Designing a minibinder against LolB

A tryptophan on a helix of the outer-membrane lipoprotein LolB, from unclassified Gammaproteobacteria, stands beside strands rich in leucine and isoleucine. A 65-residue minibinder is modelled across this greasy site and its charged surroundings. All structures and binding changes here are computed predictions, not laboratory measurements.

Target sequence: MKNYLILCCMFIASCMTMKSIDYNNKILERDTYFSSLDSWLITGRSYIKNEEFDVQSNFVWRYASDETELHLYGPFGINAIKLSASDKGIFINQNNNITSIDKNNHASQSILSWGKAYKSFNYWLLGLEDPNYPSKTIISEDGTISELNQRFWLVSYESYQWAGKVLIPKEIVLINDDFEIRIRVDSWRT

Starting binder: EDEGYERRLAARDAWRREYGGPAFFPPLTGPEPTPEELALMLLAIFVSPVPELRAEFLERLRARR

Predicted structure:
Amino acid sequence: MKNYLILCCMFIASCMTMKSIDYNNKILERDTYFSSLDSWLITGRSYIKNEEFDVQSNFVWRYASDETELHLYGPFGINAIKLSASDKGIFINQNNNITSIDKNNHASQSILSWGKAYKSFNYWLLGLEDPNYPSKTIISEDGTISELNQRFWLVSYESYQWAGKVLIPKEIVLINDDFEIRIRVDSWRT
Amino acid sequence: EDEGYERRLAARDAWRREYGGPAFFPPLTGPEPTPEELALMLLAIFVSPVPELRAEFLERLRARR
Repeated sequence: MKNYLILCCMFIASCMTMKSIDYNNKILERDTYFSSLDSWLITGRSYIKNEEFDVQSNFVWRYASDETELHLYGPFGINAIKLSASDKGIFINQNNNITSIDKNNHASQSILSWGKAYKSFNYWLLGLEDPNYPSKTIISEDGTISELNQRFWLVSYESYQWAGKVLIPKEIVLINDDFEIRIRVDSWRT
Repeated sequence: EDEGYERRLAARDAWRREYGGPAFFPPLTGPEPTPEELALMLLAIFVSPVPELRAEFLERLRARR
């Protein structure tokens, strides 16, 4: 009697190791695909709510060459706002009034640090965690994130859609202590 | 150190209870967003996890009308 129990344990441990490796490989394949992109553009609709207001808008989110551009415009096209962010700074254009966030005082330093949160959104919109910050994730068998807690946001991926050979988010709910944001991704281009 | 995680889960679960059907967005029943409301949406997307900075920014936005 019997070293067969030891052999059975080795077999069970080997199965668990292979599943963990496959799971990690699917995650890595997704990360590698998205990190290889020079640029992308997402369009869709967003809804933002807090206790004082709720608002729907259309959006265009563009990333190219380490520059980010976000264009929000109302459902009826009357009002719009655009943000541009790069190594040159963060600029907001509304009603032909251009405002630089990155200027010359103590509050600008706080806002600049705060404004760089958009860099995490560049990952979150693609269904990725930002690698520069700690996170907690729940990942599905297909290698997609279903839930992400990072930088005091809960990002809940309610559905995904195919964009060629890759899954991208379709319906995203983002929640922090102040806001609830709902995003529907309508189109994706590279 | 993330004391808000359970609150955020509860808020997501509350949303799921309200929007269980085909509509991901509420109906459009109000007027077009004002320029200030669009600015708030923009900043909600870029809001820092530092609550003092969020509060400071929202206060400045209200003061400018």

Each mutant is made from the best binder so far, called the parent, and compared with it.

1. What comes of changing proline 35 to serine? In the binder's second helix, the proline rests on target Asn79 and makes a backbone hydrogen bond to Gln94. The mutant scores level with the parent and is set aside. Serine keeps that bond and adds one to Asn79, perhaps a fair exchange for the lost packing.

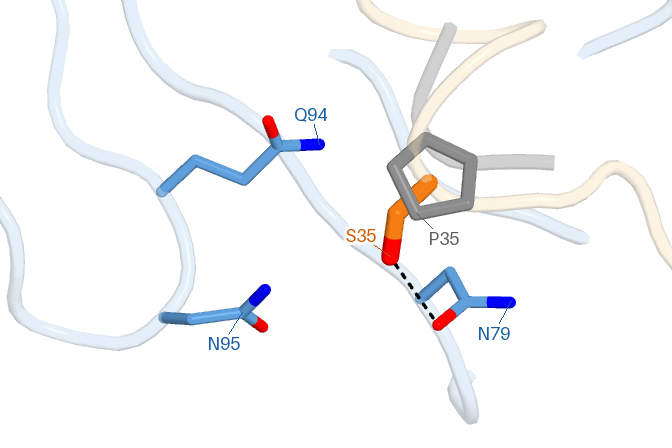
Proline 35 to serine, with the old side chain gray, the new one orange, and target Asn79, Gln94 and Asn95 blue. Here and below, any dashes link polar atoms that lie close in one sampled model; the text goes by what most predictions agree on, which may be fewer bonds.

2. How does leucine 43 to phenylalanine fare? This second-helix leucine only grazes target Trp114. Predicted binding is about the same, so the parent stays. The ring lies against Trp114, but the fuller contact seems to add little.

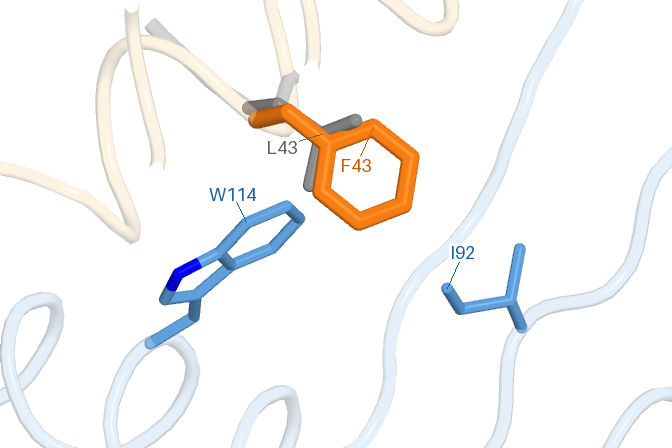
Leucine 43 to phenylalanine, with target Ile92 and Trp114.

3. What about aspartate 2 to glutamate, phenylalanine 25 to methionine and phenylalanine 57 to lysine together? Binder Asp2 meets target Asn149 and Phe152, loop residue Phe25 nestles among target Arg45, Tyr47, Arg182 and Arg184, and the binder's third-helix Phe57 has no lasting partner. The predicted loss is large, and the mutant is dropped. It cannot be placed reliably on LolB. Losing an aromatic ring suited to flat arginine and tyrosine groups is a plausible cause, though no substitution is isolated.

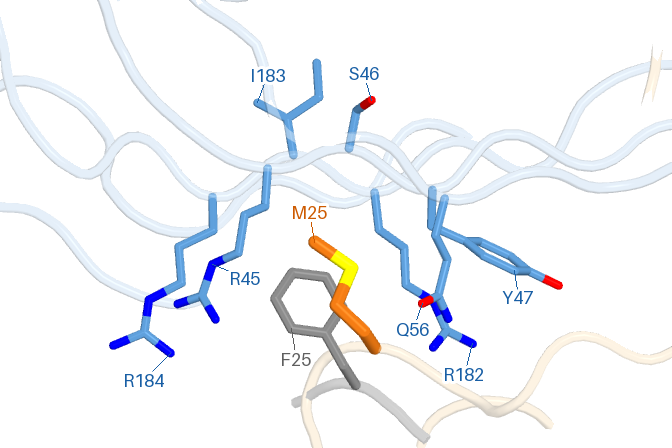
Phenylalanine 25 to methionine, with target Arg45, Tyr47, Gln56, Arg182 and Arg184.

4. Does leucine 28 to phenylalanine matter? This loop leucine touches target Gln56 and Pro75. The model sees no real change, and leucine stays. The ring also reaches target Phe76, while binder Phe25 loses target Gln56, possibly cancelling any benefit.

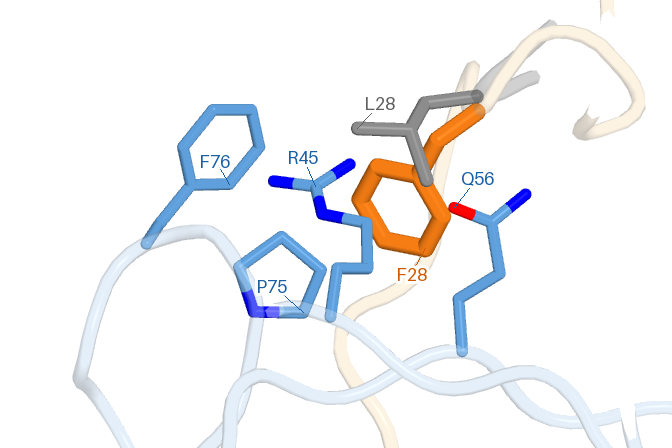
Leucine 28 to phenylalanine, with target Arg45, Gln56, Pro75 and Phe76.

5. What follows from glutamate 1 to serine? The binder's first residue just brushes target Phe152. The mutant scores alongside the parent, which remains. Serine finds no regular partner, suggesting that this tip contributes little.

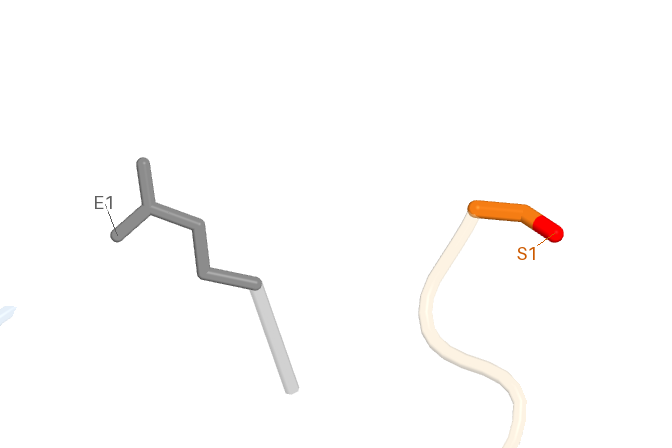
Glutamate 1 to serine, with the old binder overlaid on the new pose and no target residue near enough to draw.

6. How do tryptophan 15 to phenylalanine and alanine 39 to leucine combine? The first-helix tryptophan covers target Glu158, Val173 and Arg182, and the second-helix alanine skims target Ile81 and Gln94. Predicted binding holds steady, and neither is kept. The smaller ring retains the same partners and may suffice, while leucine settles against target Ile81 and Ile92.

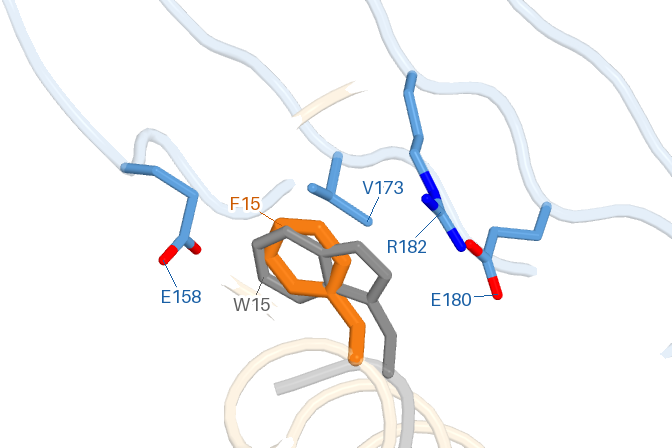
Tryptophan 15 to phenylalanine, with target Glu158, Val173, Glu180 and Arg182.

7. What happens with aspartate 2 to arginine, leucine 40 to glutamine and leucine 42 to phenylalanine? The aspartate hydrogen-bonds to target Asn149. In the binder's second helix, Leu40 touches target Phe53, and Leu42 sits among target Leu70, Leu72, Ile81, Leu83 and Ile92. The predicted result is a tie, leaving the parent in place. Arginine lets go of LolB, glutamine keeps Phe53, and phenylalanine meets target Leu83, Ile90 and Ile92. That greasy patch apparently accepts another hydrophobic shape.

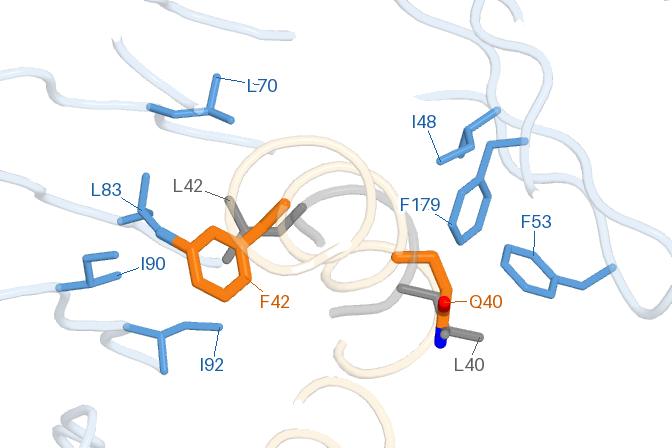
Leucine 42 to phenylalanine and leucine 40 to glutamine, with target Phe53, Leu70, Leu83, Ile90 and Ile92.

8. And leucine 40 to isoleucine alone? The leucine leans on target Phe53. By the model, the mutant is about as likely to bind, and it is not adopted. Isoleucine keeps the contact, as glutamine does, so the position seems permissive.

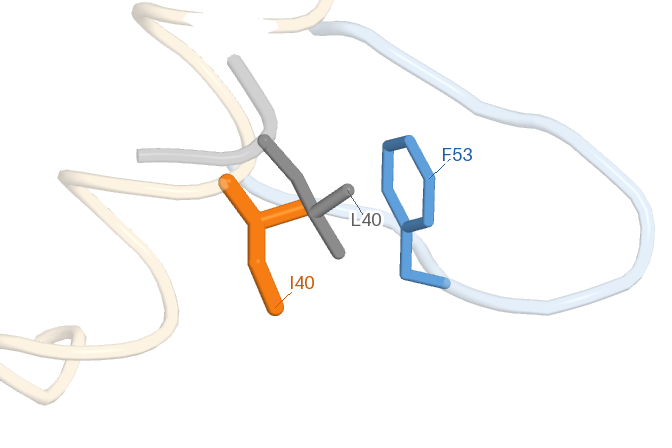
Leucine 40 to isoleucine, with target Phe53.

9. What do alanine 11 to lysine, leucine 42 to lysine and glutamate 56 to arginine do? The first-helix alanine touches target Ile175, the leucine fills the greasy patch, and the third-helix glutamate grazes target Ala107. The mutant is predicted to bind more weakly and is discarded. The binder shifts: its Lys11 keeps Ile175, its Arg56 has no stable partner, and its Lys42 retains only target Leu72. Placing a charge among hydrocarbons is probably costly, although the other substitutions could contribute.

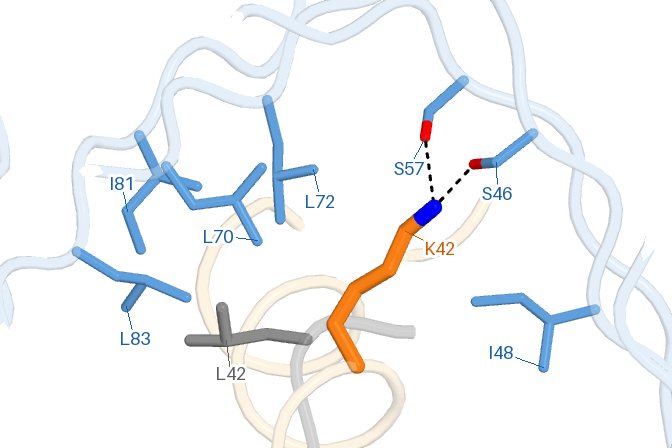
Leucine 42 to lysine, with target Leu70, Leu72, Ile81 and Leu83.

10. What is the effect of glycine 30 to arginine? This loop glycine makes no consistent contact with LolB. The mutant scores above the parent and replaces it. Arginine only brushes target Asp54, while binder Arg65 gains a salt bridge to target Glu52. Positive charge may suit this acidic stretch, but so light a contact hardly explains the result.

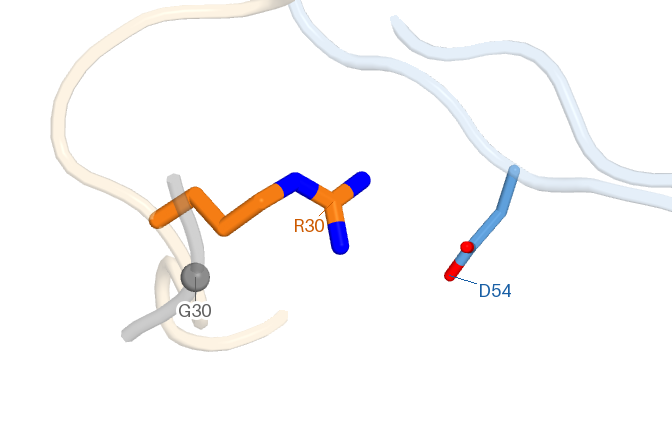
Glycine 30 to arginine, with target Asp54.

11. How does proline 35 to serine fare alongside leucine 42 to lysine? The proline contacts target Asn79 and Gln94, and the leucine occupies the greasy patch. This mutant is less likely to bind, by the model, and is dropped. Serine barely reaches those partners, and lysine keeps only target Leu83. Since the serine alone is neutral in the earlier parent, lysine is the likelier cause.

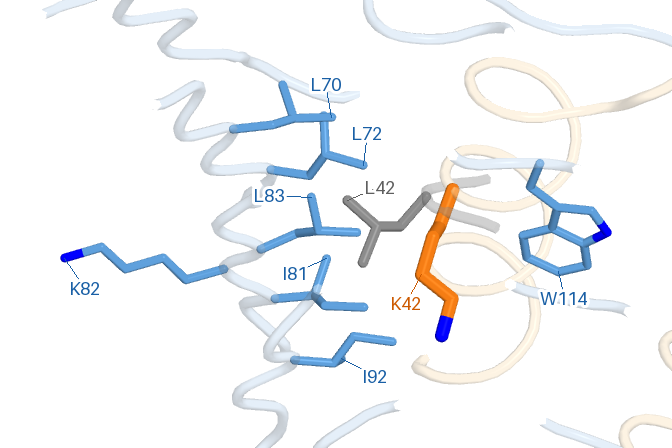
Leucine 42 to lysine, with target Leu70, Leu72, Ile81, Leu83 and Ile92.

12. What of phenylalanine 46 to tryptophan with arginine 54 to phenylalanine? In this parent, the second-helix phenylalanine touches target Leu83, Ala85, Trp114 and Tyr118. The third-helix arginine lies against target Asn176 and Phe179 and forms a salt bridge with Asp178. The pair brings a predicted loss, so neither is kept. Tryptophan trades Ala85 for target Gly115, and binder Phe54 holds only Phe179. The missing salt bridge, the bulkier tryptophan or both may be responsible.

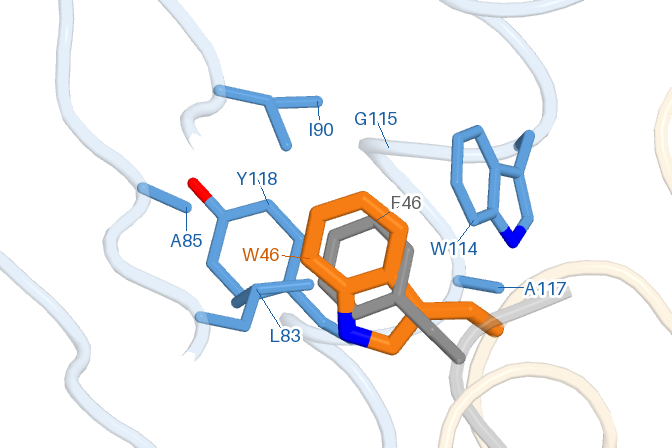
Phenylalanine 46 to tryptophan, with target Leu83, Ala85, Trp114, Gly115 and Tyr118.

13. Where do glutamate 1 to tyrosine and leucine 9 to arginine lead? The glutamate has no lasting contact, and the first-helix leucine rests on target Leu154. Predicted to bind more tightly, the mutant becomes the parent. Tyrosine stays free, while arginine keeps Leu154 and adds a salt bridge to target Glu147. Its hydrocarbon stem and charged tip offer a likely explanation, though it is not tested alone.

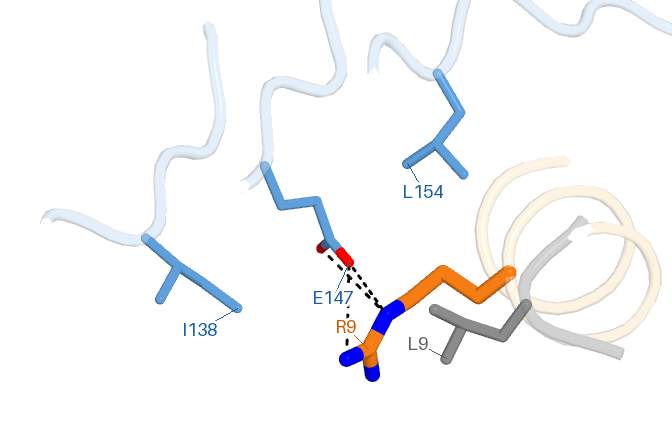
Leucine 9 to arginine, with target Ile138, Glu147 and Leu154.

14. What results from glutamate 37 to aspartate, leucine 43 to alanine and valine 50 to asparagine? In the second helix, the glutamate touches target Phe53 and the leucine now meets target Ile90, Ile92, Thr99 and Ile101. The loop valine skims target Ala117 and Arg151. There is a predicted gain, and all three are carried forward. Aspartate keeps Phe53, alanine keeps Ile101, and asparagine lies against target Ile111 and Trp114. Binder Phe46 also gains a backbone hydrogen bond to target Ala117. Smaller side chains may let the helix settle differently, but no single substitution can take the credit.

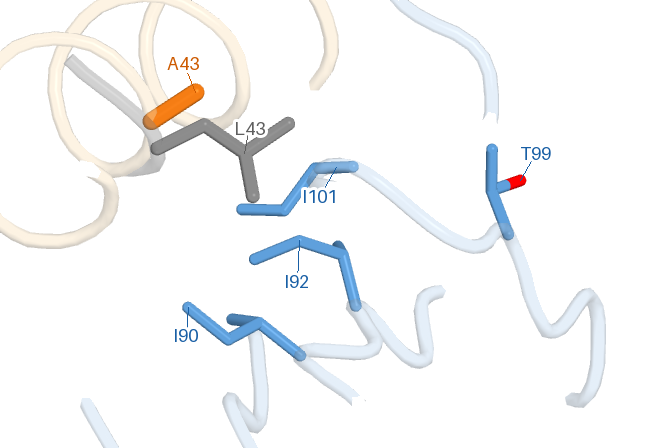
Leucine 43 to alanine, with target Ile90, Ile92, Thr99 and Ile101.

15. What does glutamate 56 to arginine do alone? The glutamate now lightly touches target His106 and Ile111. The mutant scores about even, and the parent stands. Arginine hydrogen-bonds to the backbone of target Asn105 and His106, perhaps merely replacing bonds to water.

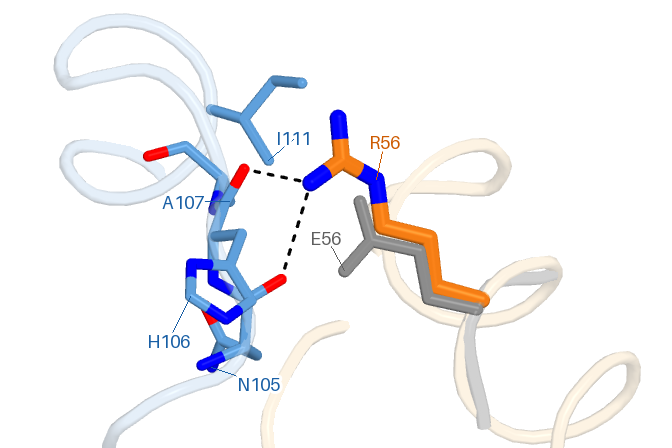
Glutamate 56 to arginine, with target Asn105, His106, Ala107 and Ile111.

The best design is mutant 14, which scores far above the start in the model and carries Tyr1, Arg9, Arg30, Asp37, Ala43 and Asn50: YDEGYERRRAARDAWRREYGGPAFFPPLTRPEPTPEDLALMLAAIFVSPNPELRAEFLERLRARR

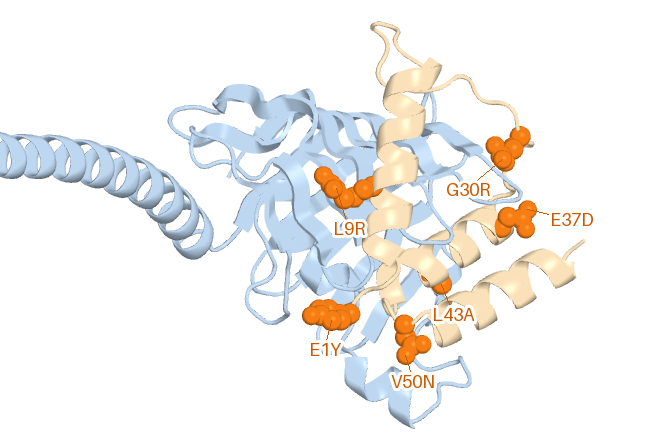
The final complex, with LolB pale blue, the binder pale orange and side chains that differ from the start as orange spheres.

The predictions favor a binder with a hydrophobic center: Leu42 or a similarly greasy residue against target Leu72, Ile81 and Ile92, and binder Ile45 and Phe46 among the target's aromatic rings. In the binder's long loop, they favor keeping aromatic Phe24 and Phe25 against target Arg182 and Arg184.

Around that center, the favored design sets arginines near acids: binder Arg9 by target Glu147, binder Arg30 by target Glu52 and Asp54, and binder Arg54 by target Asp178. Larger rings at binder positions 28 and 43 bring no predicted benefit. The clearest thing to avoid is lysine at position 42. Replacing binder Phe25 or Arg54, or enlarging Phe46, also looks risky, though that evidence comes only from combined substitutions.